# Reading an interface: a three-helix minibinder on an anti-sigma factor

## The starting design and how it sits

The target is an anti-sigma factor domain-containing protein from Brachybacterium, and the sequence shown may be one domain of it. Anti-sigma factors restrain sigma factors, the proteins that guide RNA polymerase to promoters.

Target sequence: MRRNRWTAVAASALLLTTIAGAGLWNNERIAEQDARASLEAMASEQADAEAERAMLSTILASDDASHLVIPSQDGGSLQLMYSRQQGAMLVQAADLPALPAEETYQLWMIDDSGIASAGLLEDPGAAAMHDGAIPEGVTVGLTIEPAGGSEQPTMDPIAAGVLS

The binder is an 89-residue minibinder built from three helices.

Starting design: MKISKKELRELLAEIFQDLMEIIDEVAKKAIKKAGKKDIKEVKKTRTELARMLVKLIIQIFVELTSDEEEPKTEDEVMKKIKKKWKKKT

In silico complex, binder last:
């Protein structure tokens, strides 16, 4: 029955409308903040969200779309979705423990040429994005680093996996 | 009942596009009803919803395709990576 797809779309629309309405109520209660700093943060967050959307669409359109789930030794996991053909990868945390403010999670890509930062997982609502080469057999690792990240890992990885 | 990885990927792409269009349409309607100072809050909410949807699509793709791959043990993978890690650091 074609109505089942319509019912699911309608239910999703109602849910999203309710969430948007609740968000508007919550935002009106927020005290006044530094307007300039707030505008710059909102513009940056919007740009990141648009980039995440574009990268997900690129990966989903690719015949080589792939995934990897990497368990963390400290609990939780990383969920990776990538396309080597498109040079695009999204990494998100699932249930990783919260860190103190002076620490952050940092991603690394490791291959024969060395170890390079692949971004920070500071914001639990945001994915880390990689736009570039994903060599065959490259390793993705996760460490806990000082806030702001490190130039090289300061510890053994708490999660690591190989992208075949 | 089986769905191919390609068919799942195409379905998720369609759902993602459809839901993003709904989010955008709801935001447009809310902006038309909002005063000028409330427009920023509507855009913030739209951005948050878009990010939530991205996370959800990734979770669904990962969950529905995990059964098609032969899992490697976590210990074997970590052992190999710790060797590489020590050599490079």

The structures and the outcomes below are all computed from predicted models at the interface; nothing here is measured.

In the starting model, helix 1 lies along the target's helical segment around Arg53, Leu56 and Leu60. Binder Arg9 anchors one end, pairing its charge with target Asp63. Helix 2 runs from the target's helices to its strands, where binder Phe61 packs on target Ala65, His67 and Met81. Helix 3 rests on a different surface, with binder Trp85 against target Trp108, Ile110 and Pro153.

Each variant below changes the incumbent, the best design so far. Try to guess each outcome before reading the answer.

## Around the target's Arg53 and its acidic neighbours

Q: Binder Met20 (helix 1) packs on target Arg53, Leu49 (helix 2) on Ala20, and Met78 (helix 3) on Pro157, Ala159 and Ala160. What happens with M20R + L49H + M78L?

A: This variant is predicted to be harmless but no better, so the incumbent stays. Arg20 brings a like charge close to target Arg53, yet still packs there and gains a hydrogen bond to Ser57; that bond may offset the repulsion. His49 packs on target Ile19 instead of Ala20, and Leu78 makes only light contact.

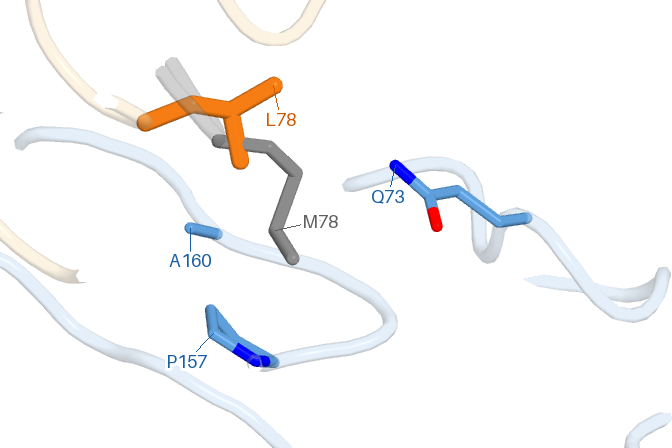
M78L, with the old binder laid onto the new pose: old side chain gray, new one orange, and target Gln73, Pro157 and Ala160 blue. The close-ups each come from a single predicted structure, whose polar contacts are dashed; the description keeps to bonds found in a majority of the models.

Q: Now keep Met20 in view and add binder Lys55, on helix 2 near the target's strands. What does M20Q + K55R do?

A: It outperforms the incumbent in silico and becomes the new one. Gln20 still packs on target Arg53. At position 55, the backbone bond to target Gln92 and the packing there remain, while the Arg side chain bonds to the backbone of both Ala93 and Pro124, where Lys reached only Pro124. Arg has more hydrogen-bonding groups to offer, which may help, though the two replacements are not separated.

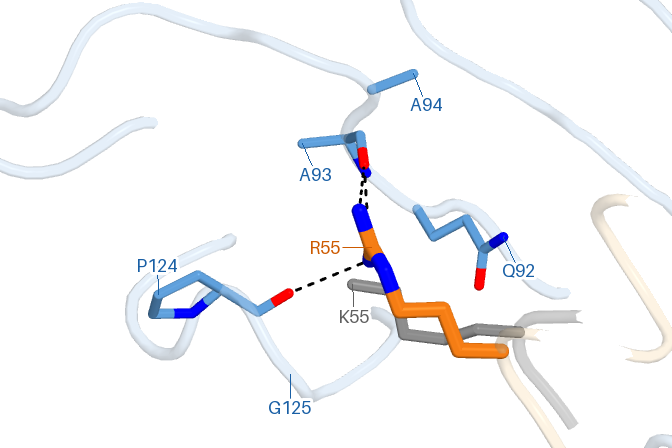
K55R beside target Gln92, Ala93, Ala94, Pro124 and Gly125.

Q: Binder Phe16 packs on target Arg53, Leu56 and Leu60; Arg51 pairs with Glu52; Val62 packs on His67 and Gln79. How does F16L + R51K + V62I fare?

A: The variant is superior by the score, and all three replacements are carried forward. Leu16 keeps target Arg53 and Leu56 and exchanges Leu60 for Ser57, while binder Leu12 now packs on Leu60. Lys51 pairs with target Glu45 instead of Glu52. Ile62 adds Val69 to its contacts, and its extra bulk plausibly suits that greasy spot. The gain belongs to the set, not to any one replacement.

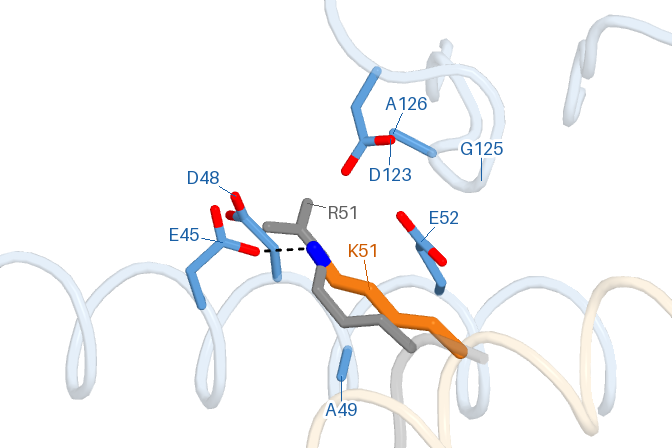
R51K among target Glu45, Asp48, Ala49, Glu52, Asp123, Gly125 and Ala126.

## The middle of the interface, from Leu60 to the strands

Q: Binder Leu12 packs on target Leu60, Thr45 has no steady partner, and Gln59 only grazes Gln79 and Gln92. What comes of L12Y + T45W + Q59L?

A: This variant is predicted to impair binding, so the incumbent stays. Trp45 does gain packing on target Gly23 and Asn26, and Leu59 changes little. But Tyr12 only grazes Ala8 and Leu60, perhaps because it is bulkier and more polar than Leu. The pose also shifts, and binder Phe61 loses its packing on His67.

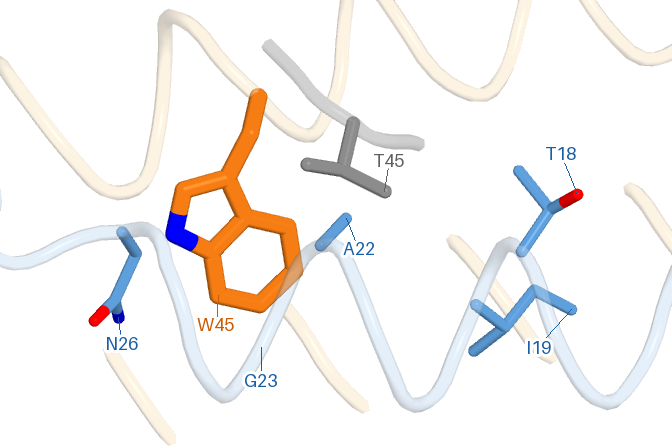
T45W near target Thr18, Ile19, Ala22, Gly23 and Asn26.

Q: Binder Glu41 touches nothing steadily, while Phe61 packs on target His67 and Met81. What does E41N + F61R do?

A: The modelled interaction gets weaker, and neither replacement is kept. Asn41 finds packing on target Asn27. Arg61 gains a side-chain hydrogen bond to the backbone of Ala65 and still packs on Met81, but loses His67. A charged side chain is probably a poor trade for an aromatic ring beside Met81.

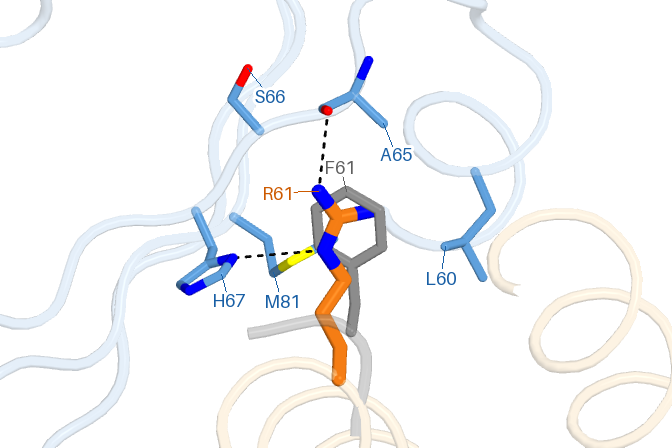
F61R beside target Leu60, Ala65, Ser66, His67 and Met81.

Q: Three contact positions change together: Leu12 on target Leu60, Val54 on Glu52, Arg53 and Leu56, and Arg55 on the strand edge at Gln92. What follows from L12F + V54F + R55L?

A: The variant is predicted to be severely harmful, and the incumbent stands. The model no longer settles into a trustworthy arrangement, so its new contacts cannot be read. One certain loss is chemical: Leu55 has no side-chain group for the hydrogen bonds Arg55 makes to the backbone of target Ala93 and Pro124. How much that matters beside the two Phe replacements is unknown.

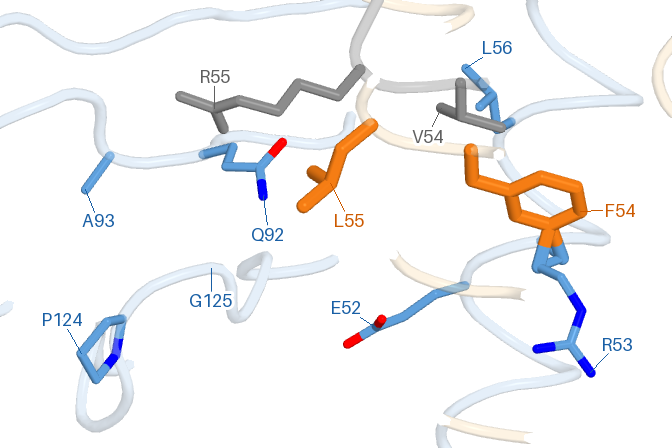
V54F and R55L near target Glu52, Arg53, Leu56, Gln92, Ala93, Pro124 and Gly125.

## The third helix and its landing surface

Q: Binder Asp38 has no steady contact, Glu74 grazes target Pro71, and Lys82 packs on Asp156 and Pro157. What does D38N + E74D + K82F change?

A: Almost nothing overall: it is predicted to be harmless, and the incumbent is retained. Asn38 and Asp74 make no steady contact. Phe82 keeps Pro157 but loses Asp156, so a greasy contact may simply be replacing a favorable charge. Binder Met78 also loses its packing on Ala159 and Ala160.

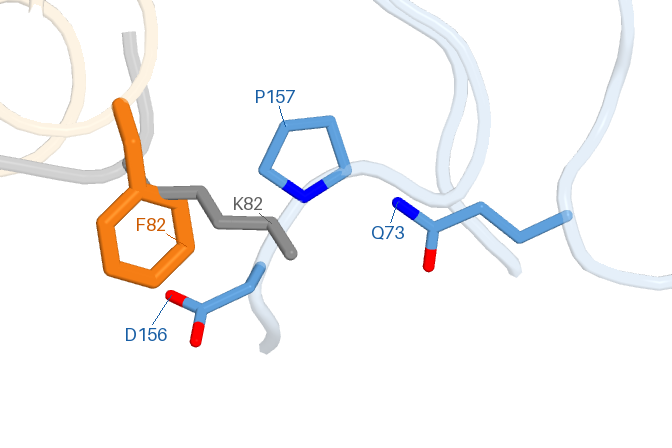
K82F near target Gln73, Asp156 and Pro157.

Q: What if position 51 returns to Arg, alongside two changes at or near helix 3: K51R + K72T + M78L?

A: By the score this variant neither gains nor loses noticeably, so the incumbent remains. Arg51 pairs with target Asp48, Glu52 and Asp123, whereas Lys51 pairs with Glu45. Either long, positive side chain seems to suit these acidic surroundings. Residue 72 touches nothing before or after, and Leu78 packs on Gln73 rather than on Ala159 and Ala160.

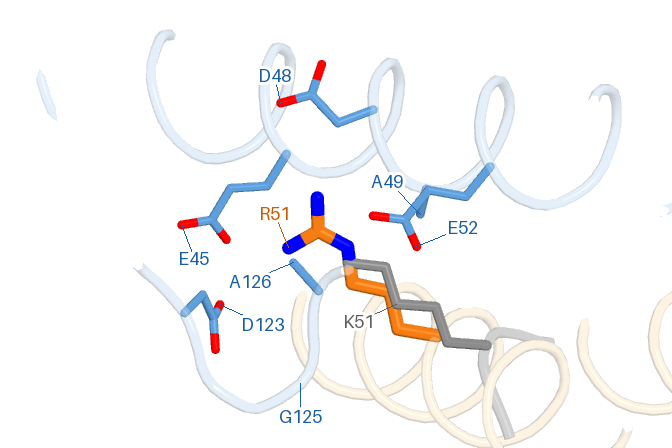
K51R among target Glu45, Asp48, Ala49, Glu52, Asp123, Gly125 and Ala126.

Q: Helix 3 holds on through Met78, on target Ala159 and Ala160, and Trp85, on a broad patch including Trp108, Ile110 and Pro153. What happens with M78F + W85F, plus E41K on helix 2?

A: Binding is predicted to improve, and the variant becomes the incumbent. The pose shifts: Phe78 now packs on target Ala8 and Ala11, and Phe85 on Leu15, all on a target helix. Trp85's broad patch is given up. Two greasy rings plausibly suit this greasy helix face. Lys41 only grazes Asn27, but its share of the gain is not isolated.

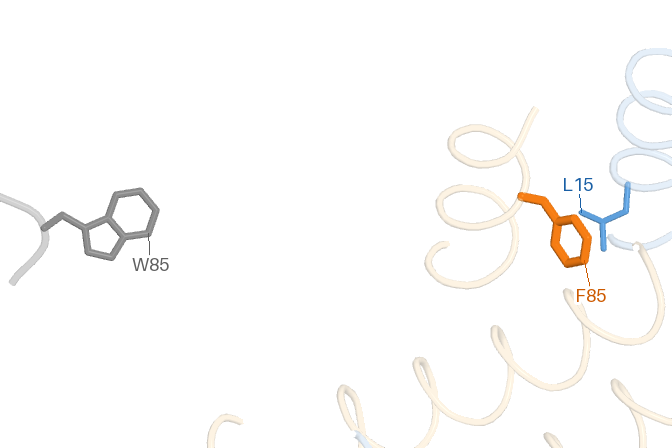
W85F, with the old binder laid onto the new pose, beside target Leu15.

## Charged and greasy partners along the helices

Q: Binder Gln20 packs on target Arg53, Lys41 grazes Asn27, and Phe61 packs on Ala65, His67 and Met81. What does Q20D + K41S + F61K do?

A: It underperforms in silico by a wide margin, and nothing is carried forward. Asp20 does gain a salt bridge, a pairing of opposite charges, with target Arg53. Lys61 gains a hydrogen bond to His67 but loses the packing on Ala65 and His67. As with Arg at this position, a charge is probably ill suited to Phe61's greasy site, though the replacements come together and the pose shifts.

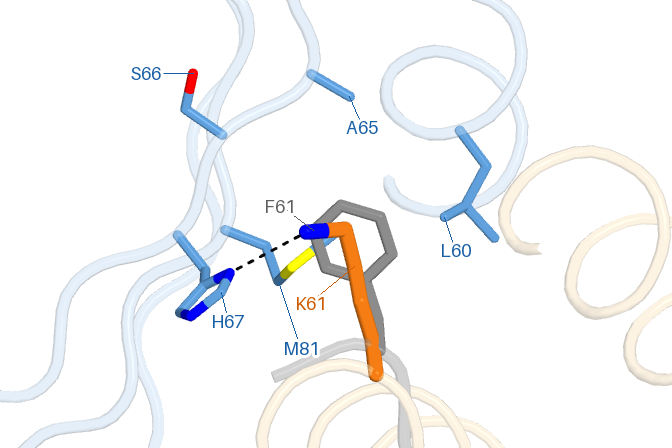
F61K beside target Leu60, Ala65, Ser66, His67 and Met81.

Q: Binder Leu11 has no steady contact, Ile57 packs on target Leu56, and Glu74 now pairs with Arg3. How does L11I + I57Y + E74L fare?

A: The variant is far inferior by the score, and the incumbent holds. Ile11 still touches nothing, and Tyr57 still packs on Leu56. Leu74 only grazes target Asn4; being uncharged, it cannot pair with Arg3, which may contribute. The pose shifts too, and binder Arg9 loses its salt bridge with Asp63.

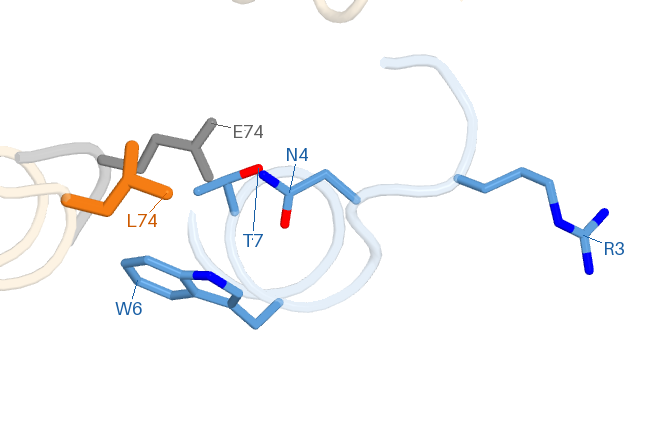
E74L near target Arg3, Asn4, Trp6 and Thr7.

Q: Binder Lys41 grazes target Asn27, and Lys44 grazes Met42. What does K41N + K44T do?

A: It is predicted to be harmless, with no gain, so the incumbent stays. Asn41 lightly touches target Leu24, Asn27 and Ile30, and Thr44 has no steady contact. Such lightly used positions probably have little contact to lose.

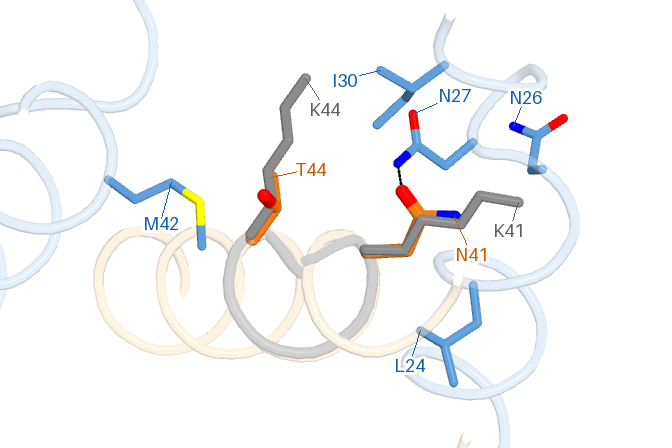
K41N and K44T near target Leu24, Asn26, Asn27, Ile30 and Met42.

Q: Binder Lys5 has no steady contact, Ala50 grazes target Ala49, and Phe85 packs on Leu15. What follows from K5I + A50L + F85N?

A: The modelled interaction weakens, and the incumbent is kept. Ile5 finds no partner, while Leu50 gains packing on target Ala49, Glu50 and Arg53. Asn85 loses Leu15 and only grazes Ile115 and Asp156. A polar side chain is likely a weak substitute for the ring, although the pose shifts and the effects are mixed.

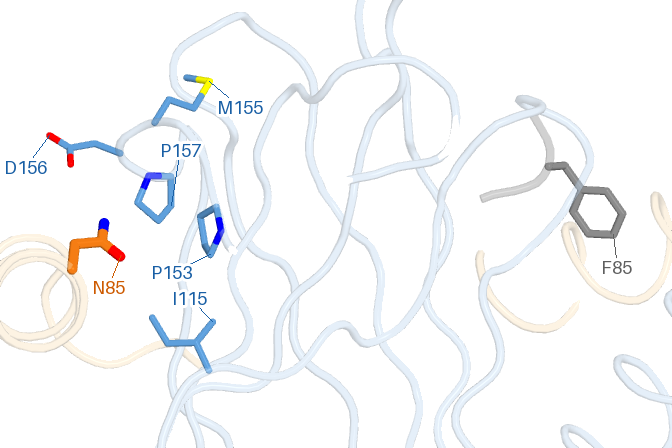
F85N, with the old binder laid onto the new pose, near target Ile115, Pro153, Met155, Asp156 and Pro157.

## The core of helices 1 and 2, and the far end of helix 3

Q: Binder Lys6 grazes target Asp63, Lys40 packs on Met42, and Val54 packs on Glu52, Arg53 and Leu56. What does K6H + K40S + V54S do?

A: The variant is predicted to be harmful, so the incumbent remains. Residues 6 and 40 keep their contacts. Ser54 keeps only Glu52; smaller and more polar than Val, it probably offers Leu56 less. The pose shifts as well, with Arg55 exchanging its bond to the backbone of Ala93 for one to that of Gly125.

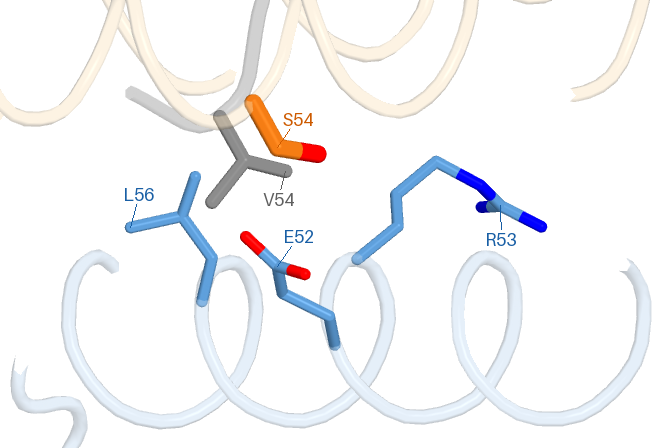
V54S beside target Glu52, Arg53 and Leu56.

Q: On helix 1, Leu11 has no steady contact, Glu14 grazes target Arg5, and Leu16 packs on Arg53 and Leu56. What comes of L11E + E14Y + L16F?

A: It is inferior by the score, and the incumbent stays. Glu11 only grazes target Arg2, and Tyr14 loses Arg5. Phe16 adds Leu60, but binder Leu12 lets go of that same residue; the larger ring may crowd its neighbour. The pose shifts, so the contacts do not settle which replacement matters most.

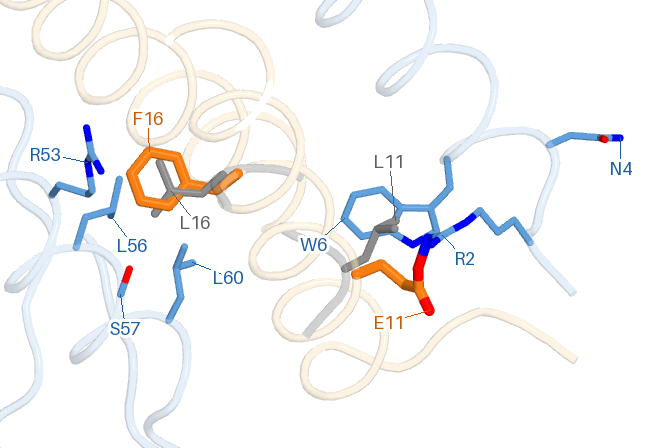
L16F and L11E near target Arg2, Asn4, Trp6, Arg53, Leu56, Ser57 and Leu60.

Q: Binder Ile57 packs on target Leu56, and Phe85 on Leu15. What does I57F + F85N do?

A: This variant is predicted to impair binding, and the incumbent is unchanged. Phe57 only grazes target Leu16 and Leu56, and Asn85 has no steady contact. Losing greasy contact at both sites plausibly explains the decline, even though the shifted pose brings binder Leu64 and Asp67 to target Arg5.

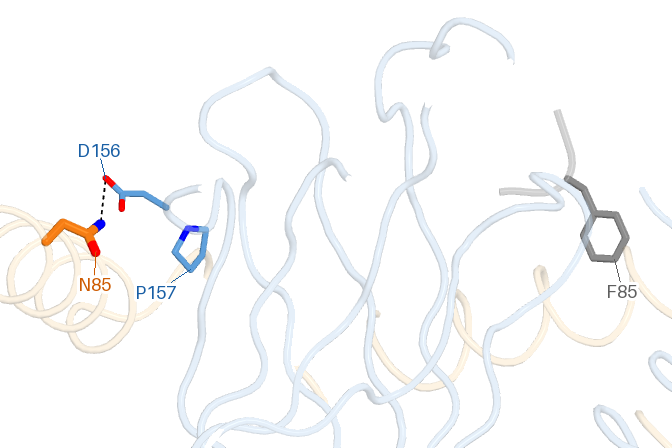
F85N, with the old binder laid onto the new pose, near target Asp156 and Pro157.

## The assembled interface

The best design overall is the incumbent formed by M78F + W85F + E41K on top of the earlier gains. It also carries F16L, M20Q, R51K, K55R and V62I, and is predicted to be far better than the starting design.

Final design: MKISKKELRELLAEILQDLQEIIDEVAKKAIKKAGKKDIKKVKKTRTELAKMLVRLIIQIFIELTSDEEEPKTEDEVFKKIKKKFKKKT

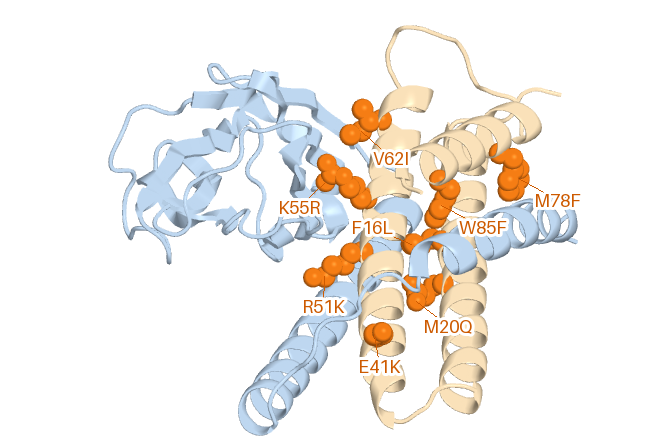
The whole final complex, target pale blue and binder pale orange, with side chains that differ from the start as orange spheres.

## What this target wants from a binder

The predictions favor a greasy seam along helices 1 and 2. Leu12 and Leu16 face target Leu60, Arg53 and Leu56; Val54 and Ile57 also meet Leu56. Medium-sized aliphatic side chains look best here: every aromatic replacement tried at 12, 54 or 57, and the return to Phe at 16, sits in a weaker variant, as does Ser at 54. Those replacements always came with others, so the blame is shared.

Near the strands, Phe61 should stay aromatic and uncharged, since both variants with a positive charge there score worse. Ile62 fits beside it. Arg55 suits the strand edge, where its hydrogen bonds reach backbone groups, while Leu there appears only in a variant that fails badly.

Position 51 wants a long positive side chain near the target's acidic residues, and Lys and Arg seem interchangeable. At position 20, Gln is a sound choice beside target Arg53; Asp gains a salt bridge, but only in a variant that does much worse.

On helix 3, Phe78 and Phe85 favor the target's Ala8, Ala11 and Leu15, and both variants with Asn at 85 decline. Glu74 is worth keeping for its pairing with Arg3. Position 41 is forgiving, with Lys and Asn scoring alike when tried against each other beside K44T. Overall, the predictions favor protecting the greasy contacts first and placing charge only where the target offers its opposite.